# Nanobody designs against an invasion associated locus B family protein from Nitrincola

Target sequence, possibly one domain of the protein: MIKMNILRSSLLLTLFLSSVTFAQTPQTTAYQDWVGICAEVQGQERCEIQQVLNMENEQGNTRLLRATVSKLDNQLIMQLLMPLGLDVRPGVVMQVDEGEEFSAPFLTCVQEGCLVAIPLDESRLTALRSGSVAKVGFRPFNTDQTLVLELSLMGFTRASQTVK

Starting nanobody, numbered sequentially along the chain: EVQLVESGGGLVQAGGSLRLFCAASGFTFSSYSMAWLRQAPGKRREWVATISRRGSTYYADSVKDRFTISRDNAKNTVSLQMNSLKPEDTAIYFCARTEILIAIGSSEGYEYWGQGTQVTVSS

Here is the predicted structure of the unmutated complex.
């Protein structure tokens, strides 16, 4: 009799603890090579999209590029988070497929890397939504090197339409 | 463990052709871009060609229209068809895994590559 009452009380306590467990996490959705990330901020749903390019070696994993598209003041902005140790003077060069190249300056460097912000006006947004690849060119500091990364535009149209 | 094994090198007359092969293992091959680099005697290793994970191809100016890079994701192989070979193409050729499409003047950012295969083009 005493065992059954203790066991039932333990089951009720376990069930109650399980019922009170809750966590808030951002909702993520895959759009081919882009990931949509939505979370509630101050009572409003905010959504952005991102793609991350990494280099993996024997010493670990190094981010080469994080591209994020978000909305700021009713404008879509693409932010590129680049690694530290770049020559910031020439900025980055971007080209969608075989379209015209344009350069964008570095905005600032923080502990996580150096940021480039690219306002997506109608022309740029149309190019990104109709393209397959955005090439991102940059130069490591104090070298004669030029490196170009591939930012995939597969899924960009649908992903970018979710940004709010 | 990442492994890349190059093969298909050899001695060839100027104007001839060779096909290089790279066998990959130890990673999800289809998720990476693959590149060929080369190192001539007394020179730095230089980028030659890249094939992206989606199949887009990129070439150094010195080999454009003569070399063709391709991949077979079912066999985890990348190959380099080299036509109209010149003595200047004499080098050890390396296969590499990468996220870098184009690397003018550099072999930086290629952390996984094989032991190489020798290509010698006689004049």
């Amino acid at each position: 009799m005493i065992k059954m009452n203790i066991l039932r009380s333990s089951l009720l306590l376990t069930l109650f603890l399980s019922s009170v467990t809750f966590a808030q996490t951002p909702q993520t959705t895959a759009y081919q090579d882009w990931v949509g990330i939505c979370a509630e901020v101050q009572g409003q749903e905010r959504c952005e999209i991102q793609q991350v390019l990494n280099m993996e070696n024997e010493q670990g994993n190094t981010r080469l590029l994080r591209a994020t598209v978000s909305k700021l003041d009713n404008q879509l902005i693409m932010q590129l988070l680049m690694p530290l140790g770049l020559d910031v003077r020439p900025g980055v060069v971007m080209q969608v497929d075989e379209g015209e190249e344009f350069s964008a300056p570095f905005l600032t460097c923080v502990q996580e890397g150096c940021l480039v912000a690219i306002p997506l006006d109608e022309s740029r947004l149309t190019a990104l939504r109709s393209g397959s690849v955005a090439k991102v060119g940059f130069r490591p500091f104090n070298t004669d090197q030029t490196l170009v990364l591939e930012l995939s535009l597969m899924g960009f149209t649908r992903a970018s339409q979710t940004v709010k | 463990e990442v492994q890349l094994v190059e093969s298909g090198g050899g001695l060839v007359q100027a104007g001839g052709s060779l096909r290089l092969f790279c066998a990959a293992s130890g990673f999800t091959f289809s998720s990476y871009s693959m590149a060929w680099l080369r190192q001539a005697p007394g020179k730095r290793r230089e980028w030659v060609a890249t094939i992206s994970r989606r199949g887009s191809t990129y070439y150094a100016d010195s080999v454009k229209d003569r070399f063709t890079i391709s991949r077979d994701n079912a066999k985890n192989t990348v190959s380099l068809q080299m036509n109209s070979l010149k003595p200047e193409d004499t080098a050890i050729y390396f296969c590499a895994r990468t996220e870098i499409l184009i690397a003018i003047g550099s072999s930086e950012g290629y952390e996984y590559w094989g032991q190489g295969t020798q290509v010698t083009v006689s004049s």

Every structure here is predicted, and every binding outcome is inferred from those structures rather than measured.

## I102F

In the binder's CDR3 loop, I102 rests against target V148 and pairs with it through a backbone hydrogen bond. Phenylalanine here makes a poorer predicted binder. The complex cannot be modelled reliably, perhaps because the ring is too bulky beside the paired backbones.

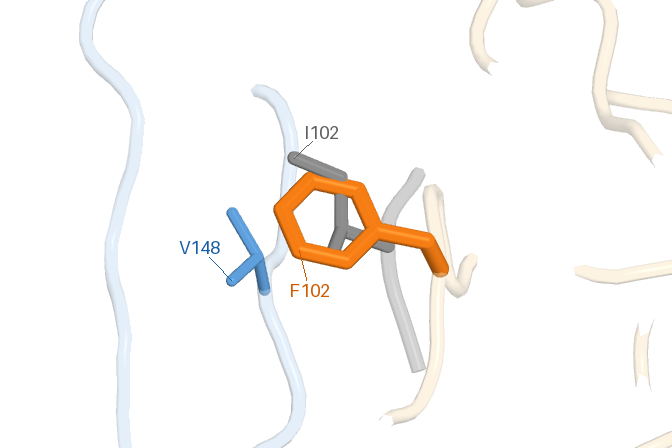
I102F beside target V148, with the old side chain gray, the new one orange and target residues blue. Here and below, any dashes link polar atoms that lie close in one sampled model; only those that persist from model to model count as bonds in the text.

## R54Y

R54, in the binder's CDR2, forms salt bridges with target D33 and E150 and a hydrogen bond to S152. With tyrosine, the design comes out behind in the prediction. No dependable pose emerges, so the starting arrangement may rely on those polar contacts.

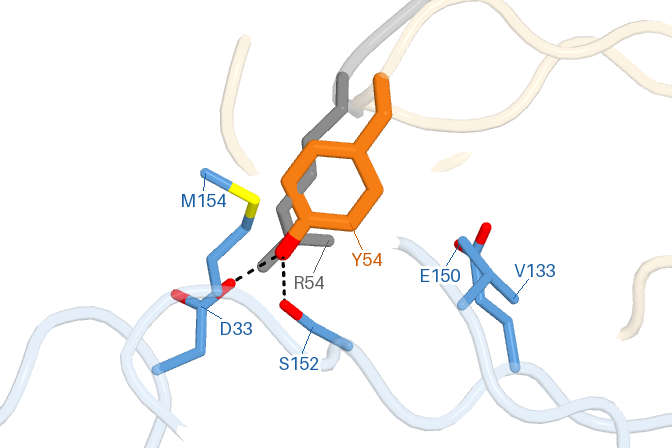
R54Y with target D33, V133, E150, S152 and M154.

## E111A

Binder E111, in CDR3, lies against target M55 and N57. The modelled interaction gets stronger with alanine, and this becomes the working design. A111 keeps only the M55 contact; removing a negative charge near target E56 may be what helps.

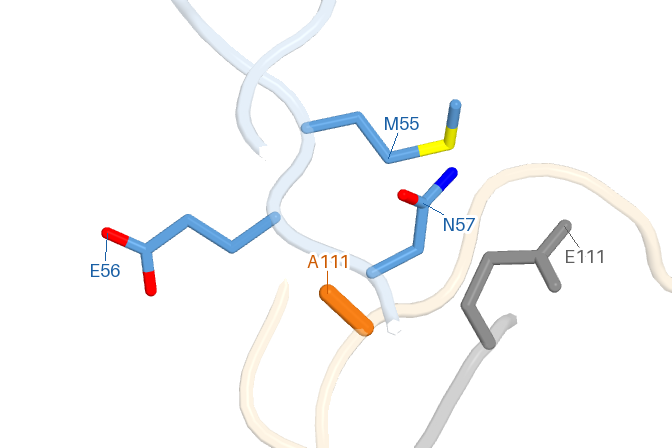
E111A with target M55, E56 and N57.

## G105L and Y110W

In CDR3, G105 grazes target Q145 and Y110 grazes target M55. Replacing both gives a much poorer predicted binder, with no reliable placement. Added bulk or lost glycine flexibility could disturb the loop, but the effects cannot be separated.

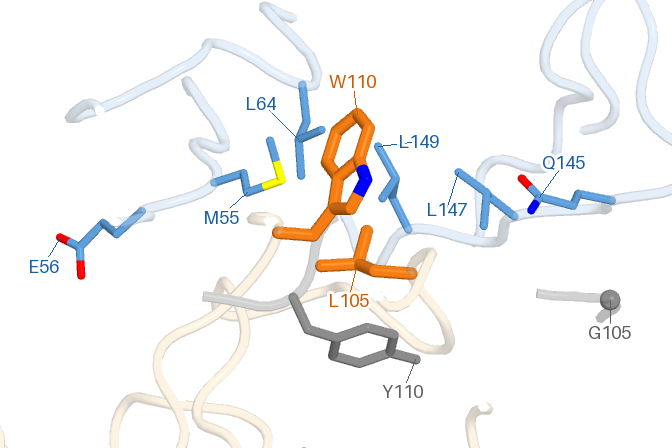
G105L and Y110W laid onto the earlier pose, near target M55, E56 and Q145.

## R54F and I100R

In the working design, binder R54 now lies against target M154, while I100 in CDR3 contacts target L149. The double replacement comes out far ahead in the prediction, and both changes are carried forward.

The pose shifts. F54 settles against target V133, E150 and S152, while R100 lightly brushes a patch including target L53, N54 and L149. Binder S52 and S56 gain hydrogen bonds to target E150, and binder Y58 meets target K135. Binder R97 loses its salt bridge to target E56, and L101 its backbone bond to target V148. Better seating of CDR2 plausibly outweighs the losses, though neither replacement can be credited alone.

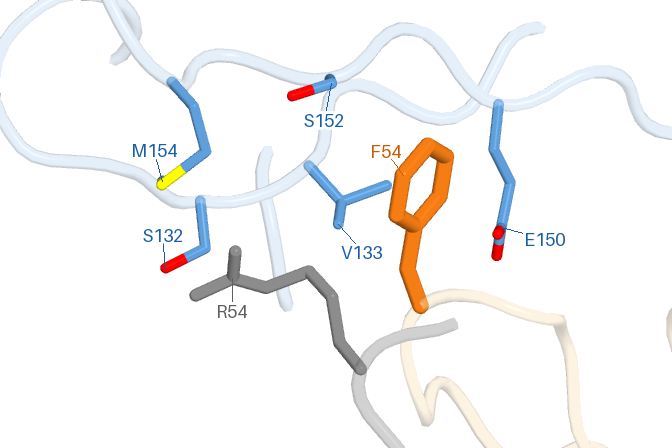
R54F with target S132, V133, E150, S152 and M154.

## I102Q

Binder I102 now touches target E150 as well as V148, keeping its backbone bond. Glutamine weakens the modelled interaction. The binder shifts, Q102 only skims target L64 and L149, and binder L101 leaves target F138 and L147. A polar amide probably suits the V148 surface less well than isoleucine.

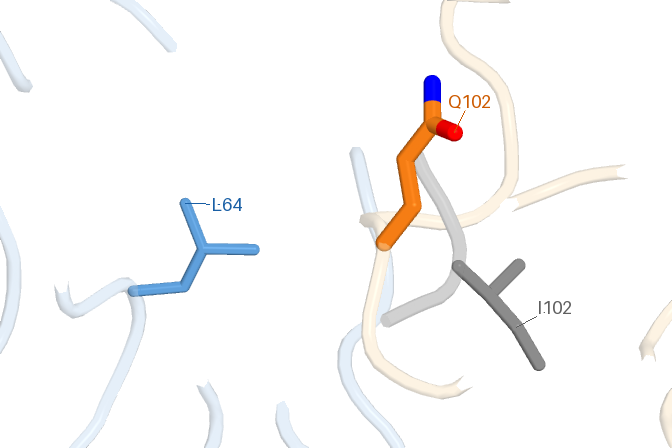
I102Q near target L64, with the old binder laid onto the new pose.

## I102Y

Tyrosine replaces the same isoleucine over target V148 and E150. This design falls far behind in the prediction and has no trustworthy pose. As with phenylalanine, an aromatic ring seems a poor fit.

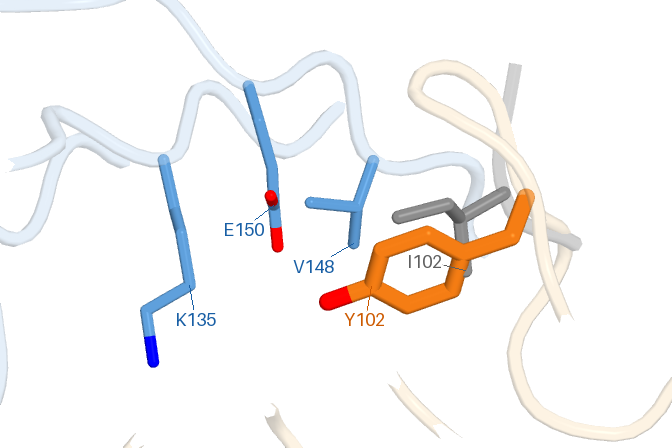
I102Y with target K135, V148 and E150.

## I104T

Binder I104, in CDR3, nestles against target T146 and V148, while its backbone hydrogen-bonds to Q145 and T146. Threonine makes the modelled interaction much weaker. T104 keeps the T146 backbone pairing and adds a hydrogen bond there, but loses the packing and the Q145 bond. Nonpolar contact appears to be worth more than the added bond.

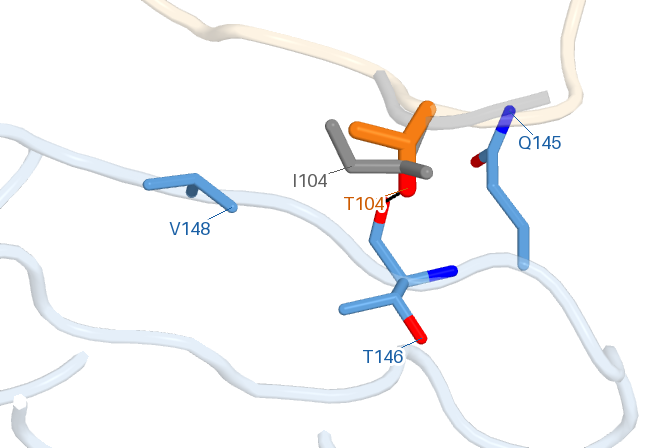
I104T with target Q145, T146 and V148.

## R53D and L101D

R53 in CDR2 only just reaches target L53, whereas L101 in CDR3 sits on target F138, L147 and L149. Aspartate at both positions yields a far poorer predicted binder, without a credible pose. Burying a charge in that hydrophobic patch is a likely cost, although R53D may contribute.

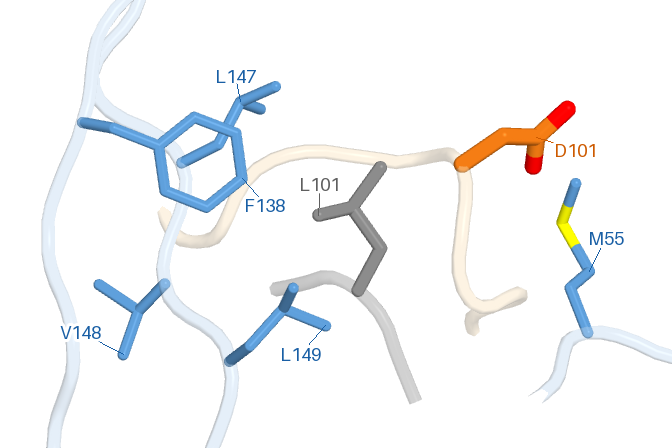
L101D laid onto the earlier pose, near target F138, L147 and L149.

## S106T

Binder S106, in CDR3, makes glancing contact with target Q145. The threonine design comes out behind in the prediction. T106 presses more closely on Q145, but binder I102 loses its packing against target V148, which suggests an unfavorable trade.

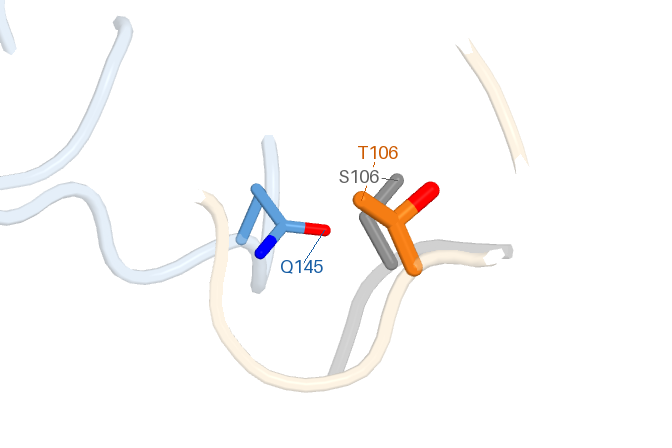
S106T beside target Q145.

## I102A and I104T

These binder isoleucines together cover target T146, V148 and E150 and pair with that strand's backbone. With alanine and threonine, predicted binding drops sharply. The pose is uncertain, and because I104T alone is already very costly, alanine's share is unknown.

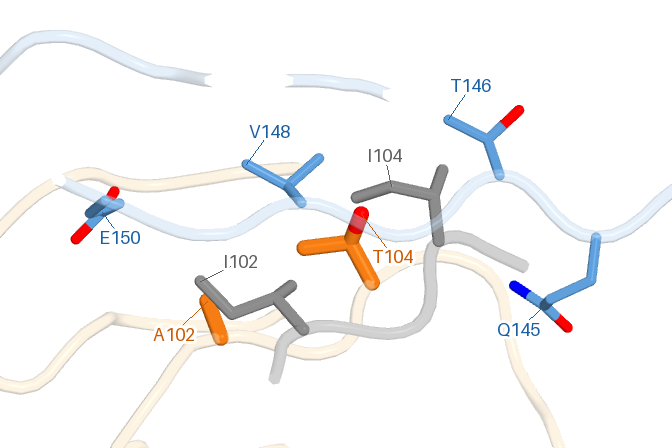
I102A and I104T laid onto the earlier pose, near target T146, V148 and E150.

## I102E and I104T

The same isoleucines along the target strand become glutamate and threonine. Again the modelled interaction gets much weaker, and no reliable complex results. Glutamate might repel target E150, but I104T could account for the outcome alone.

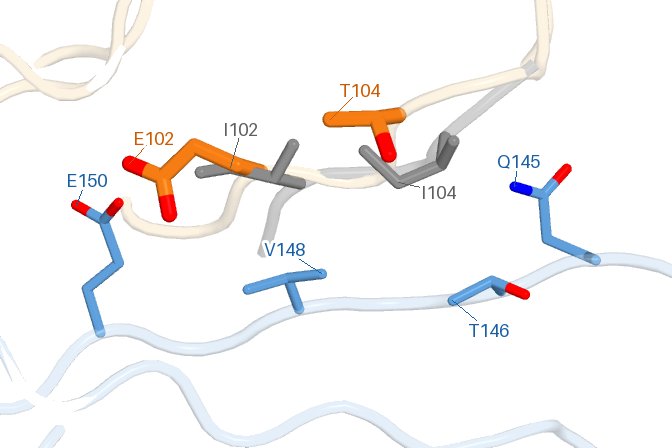
I102E and I104T laid onto the earlier pose, near target T146, V148 and E150.

## F54H

Binder F54 lies against target V133, E150 and S152. Histidine gives a better predicted binder and joins the working design. H54 retains the V133 and E150 contacts. Elsewhere, binder R53 gains a salt bridge with target E56, and binder R100 gains packing against target L53 and a backbone hydrogen bond to E56. The smaller, more polar ring may suit this partly acidic surface and let both arginines settle.

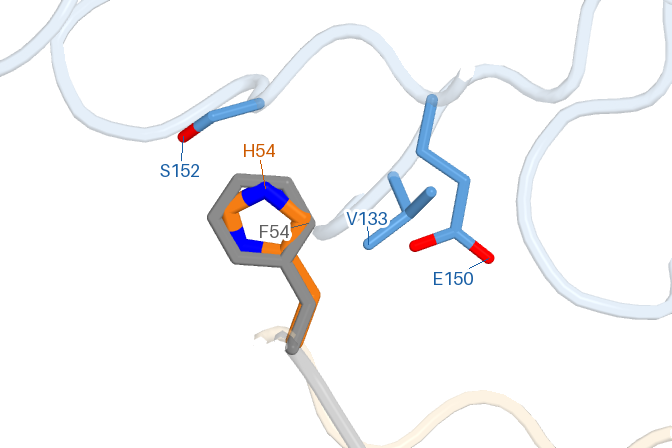
F54H with target V133, E150 and S152.

## R100P

Binder R100 stretches across target L53, E56 and L149, hydrogen-bonding to the N54 backbone and, through its own backbone, to E56. Proline puts the design far behind in the prediction. Only faint contacts remain at this position, and the salt bridge from binder R53 disappears. Proline lacks both arginine's reach and a backbone NH, which probably explains the loss.

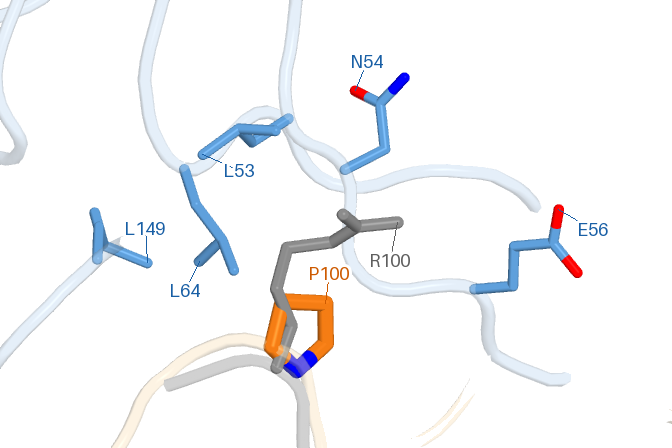
R100P with target L53, N54, E56, L64 and L149.

## R53V and I102V

Binder R53 pairs with target E56, and binder I102 covers target V148 and E150. Valine at both sites makes a much poorer predicted binder. V53 has no lasting contact, V102 keeps only the backbone bond, and binder R100 loses its hydrogen bonds to the target. Either shortened side chain could be responsible.

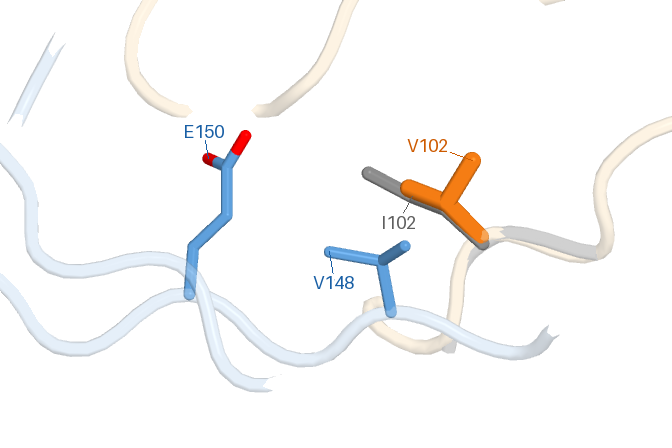
I102V with target V148 and E150.

## A103Y

Binder A103, in CDR3, lightly touches target Q145, T146 and L147. Tyrosine leaves predicted binding about level, so the working design keeps alanine. The ring lies against Q145 and L147, but binder R53 and R100 lose their bonds to target E56. Gains and losses may cancel.

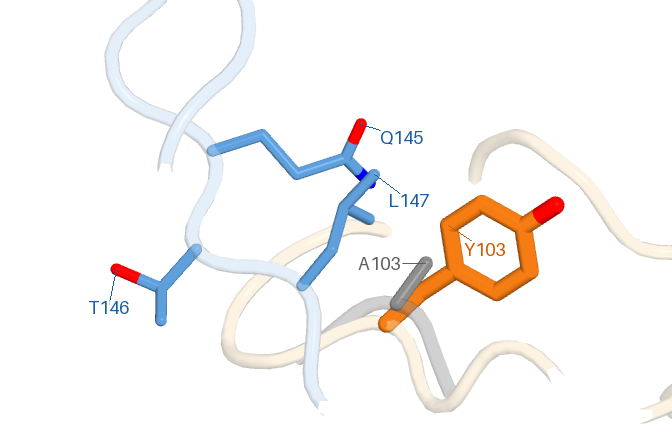
A103Y with target Q145, T146 and L147.

## L101F

Binder L101 rests on target L147 and L149. The modelled interaction gets weaker with phenylalanine. The ring additionally reaches target L64 and F138, yet binder R53 and R100 lose their bonds to target E56. The extra bulk may displace these neighbors, though similar losses are tolerated with A103Y, so the contacts explain this only partly.

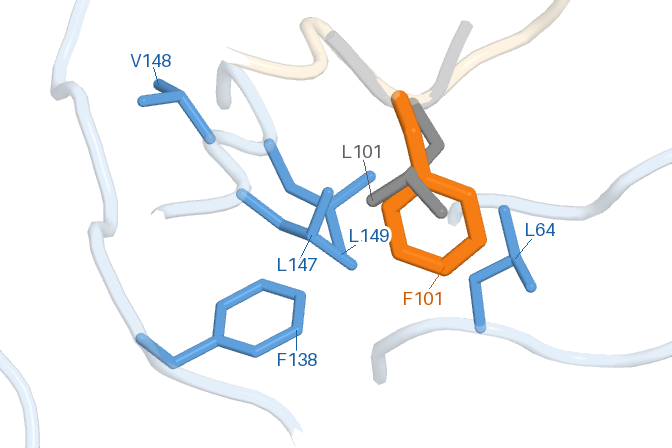
L101F with target L64, F138, L147, V148 and L149.

## S52H

Binder S52, in CDR2, hydrogen-bonds to target E150. With histidine, the design comes out far behind in the prediction and cannot be placed with confidence. The ring probably crowds a site suited to a small hydroxyl.

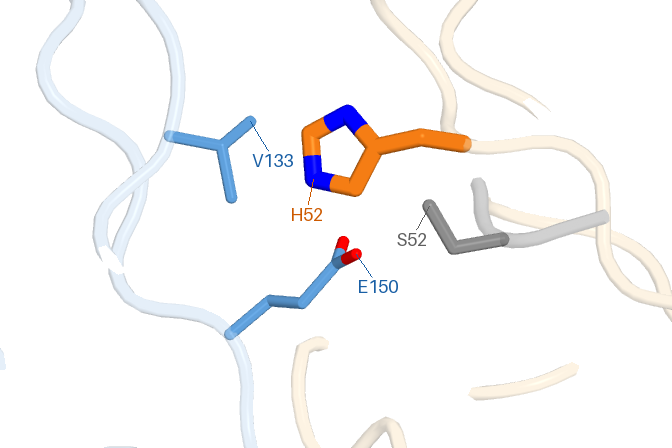
S52H with target V133 and E150.

## R54H, I100R and E111A together

The best design overall carries these three replacements. It is a far better predicted binder than the starting nanobody, and its interface is modelled with confidence.

Final sequence: EVQLVESGGGLVQAGGSLRLFCAASGFTFSSYSMAWLRQAPGKRREWVATISRHGSTYYADSVKDRFTISRDNAKNTVSLQMNSLKPEDTAIYFCARTERLIAIGSSEGYAYWGQGTQVTVSS

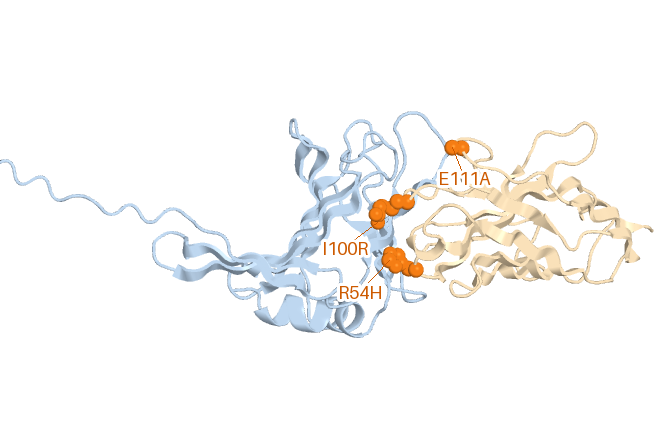
The final complex, with the target pale blue, the binder pale orange and the side chains that differ from the start as orange spheres.

The predictions favor a CDR3 that runs along the target strand from T146 to E150, combining backbone pairing with aliphatic packing. Binder I102 and I104 cover target V148 and T146, while binder L101 meets target L147 and L149.

In CDR2, they favor the hydroxyls of S52, S56 and Y58 around target E150, with histidine ahead of phenylalanine at position 54. Near target E56, they favor binder arginines at 53 and 100 and alanine over glutamate at 111, although R53 is never replaced alone.

The changes to avoid, by these predictions, are aromatic or polar residues at binder position 102, threonine at 104 or 106, proline at 100, and extra bulk at 52 or 101. Added local contact tends not to help when it costs the strand packing or the bonds to target E56.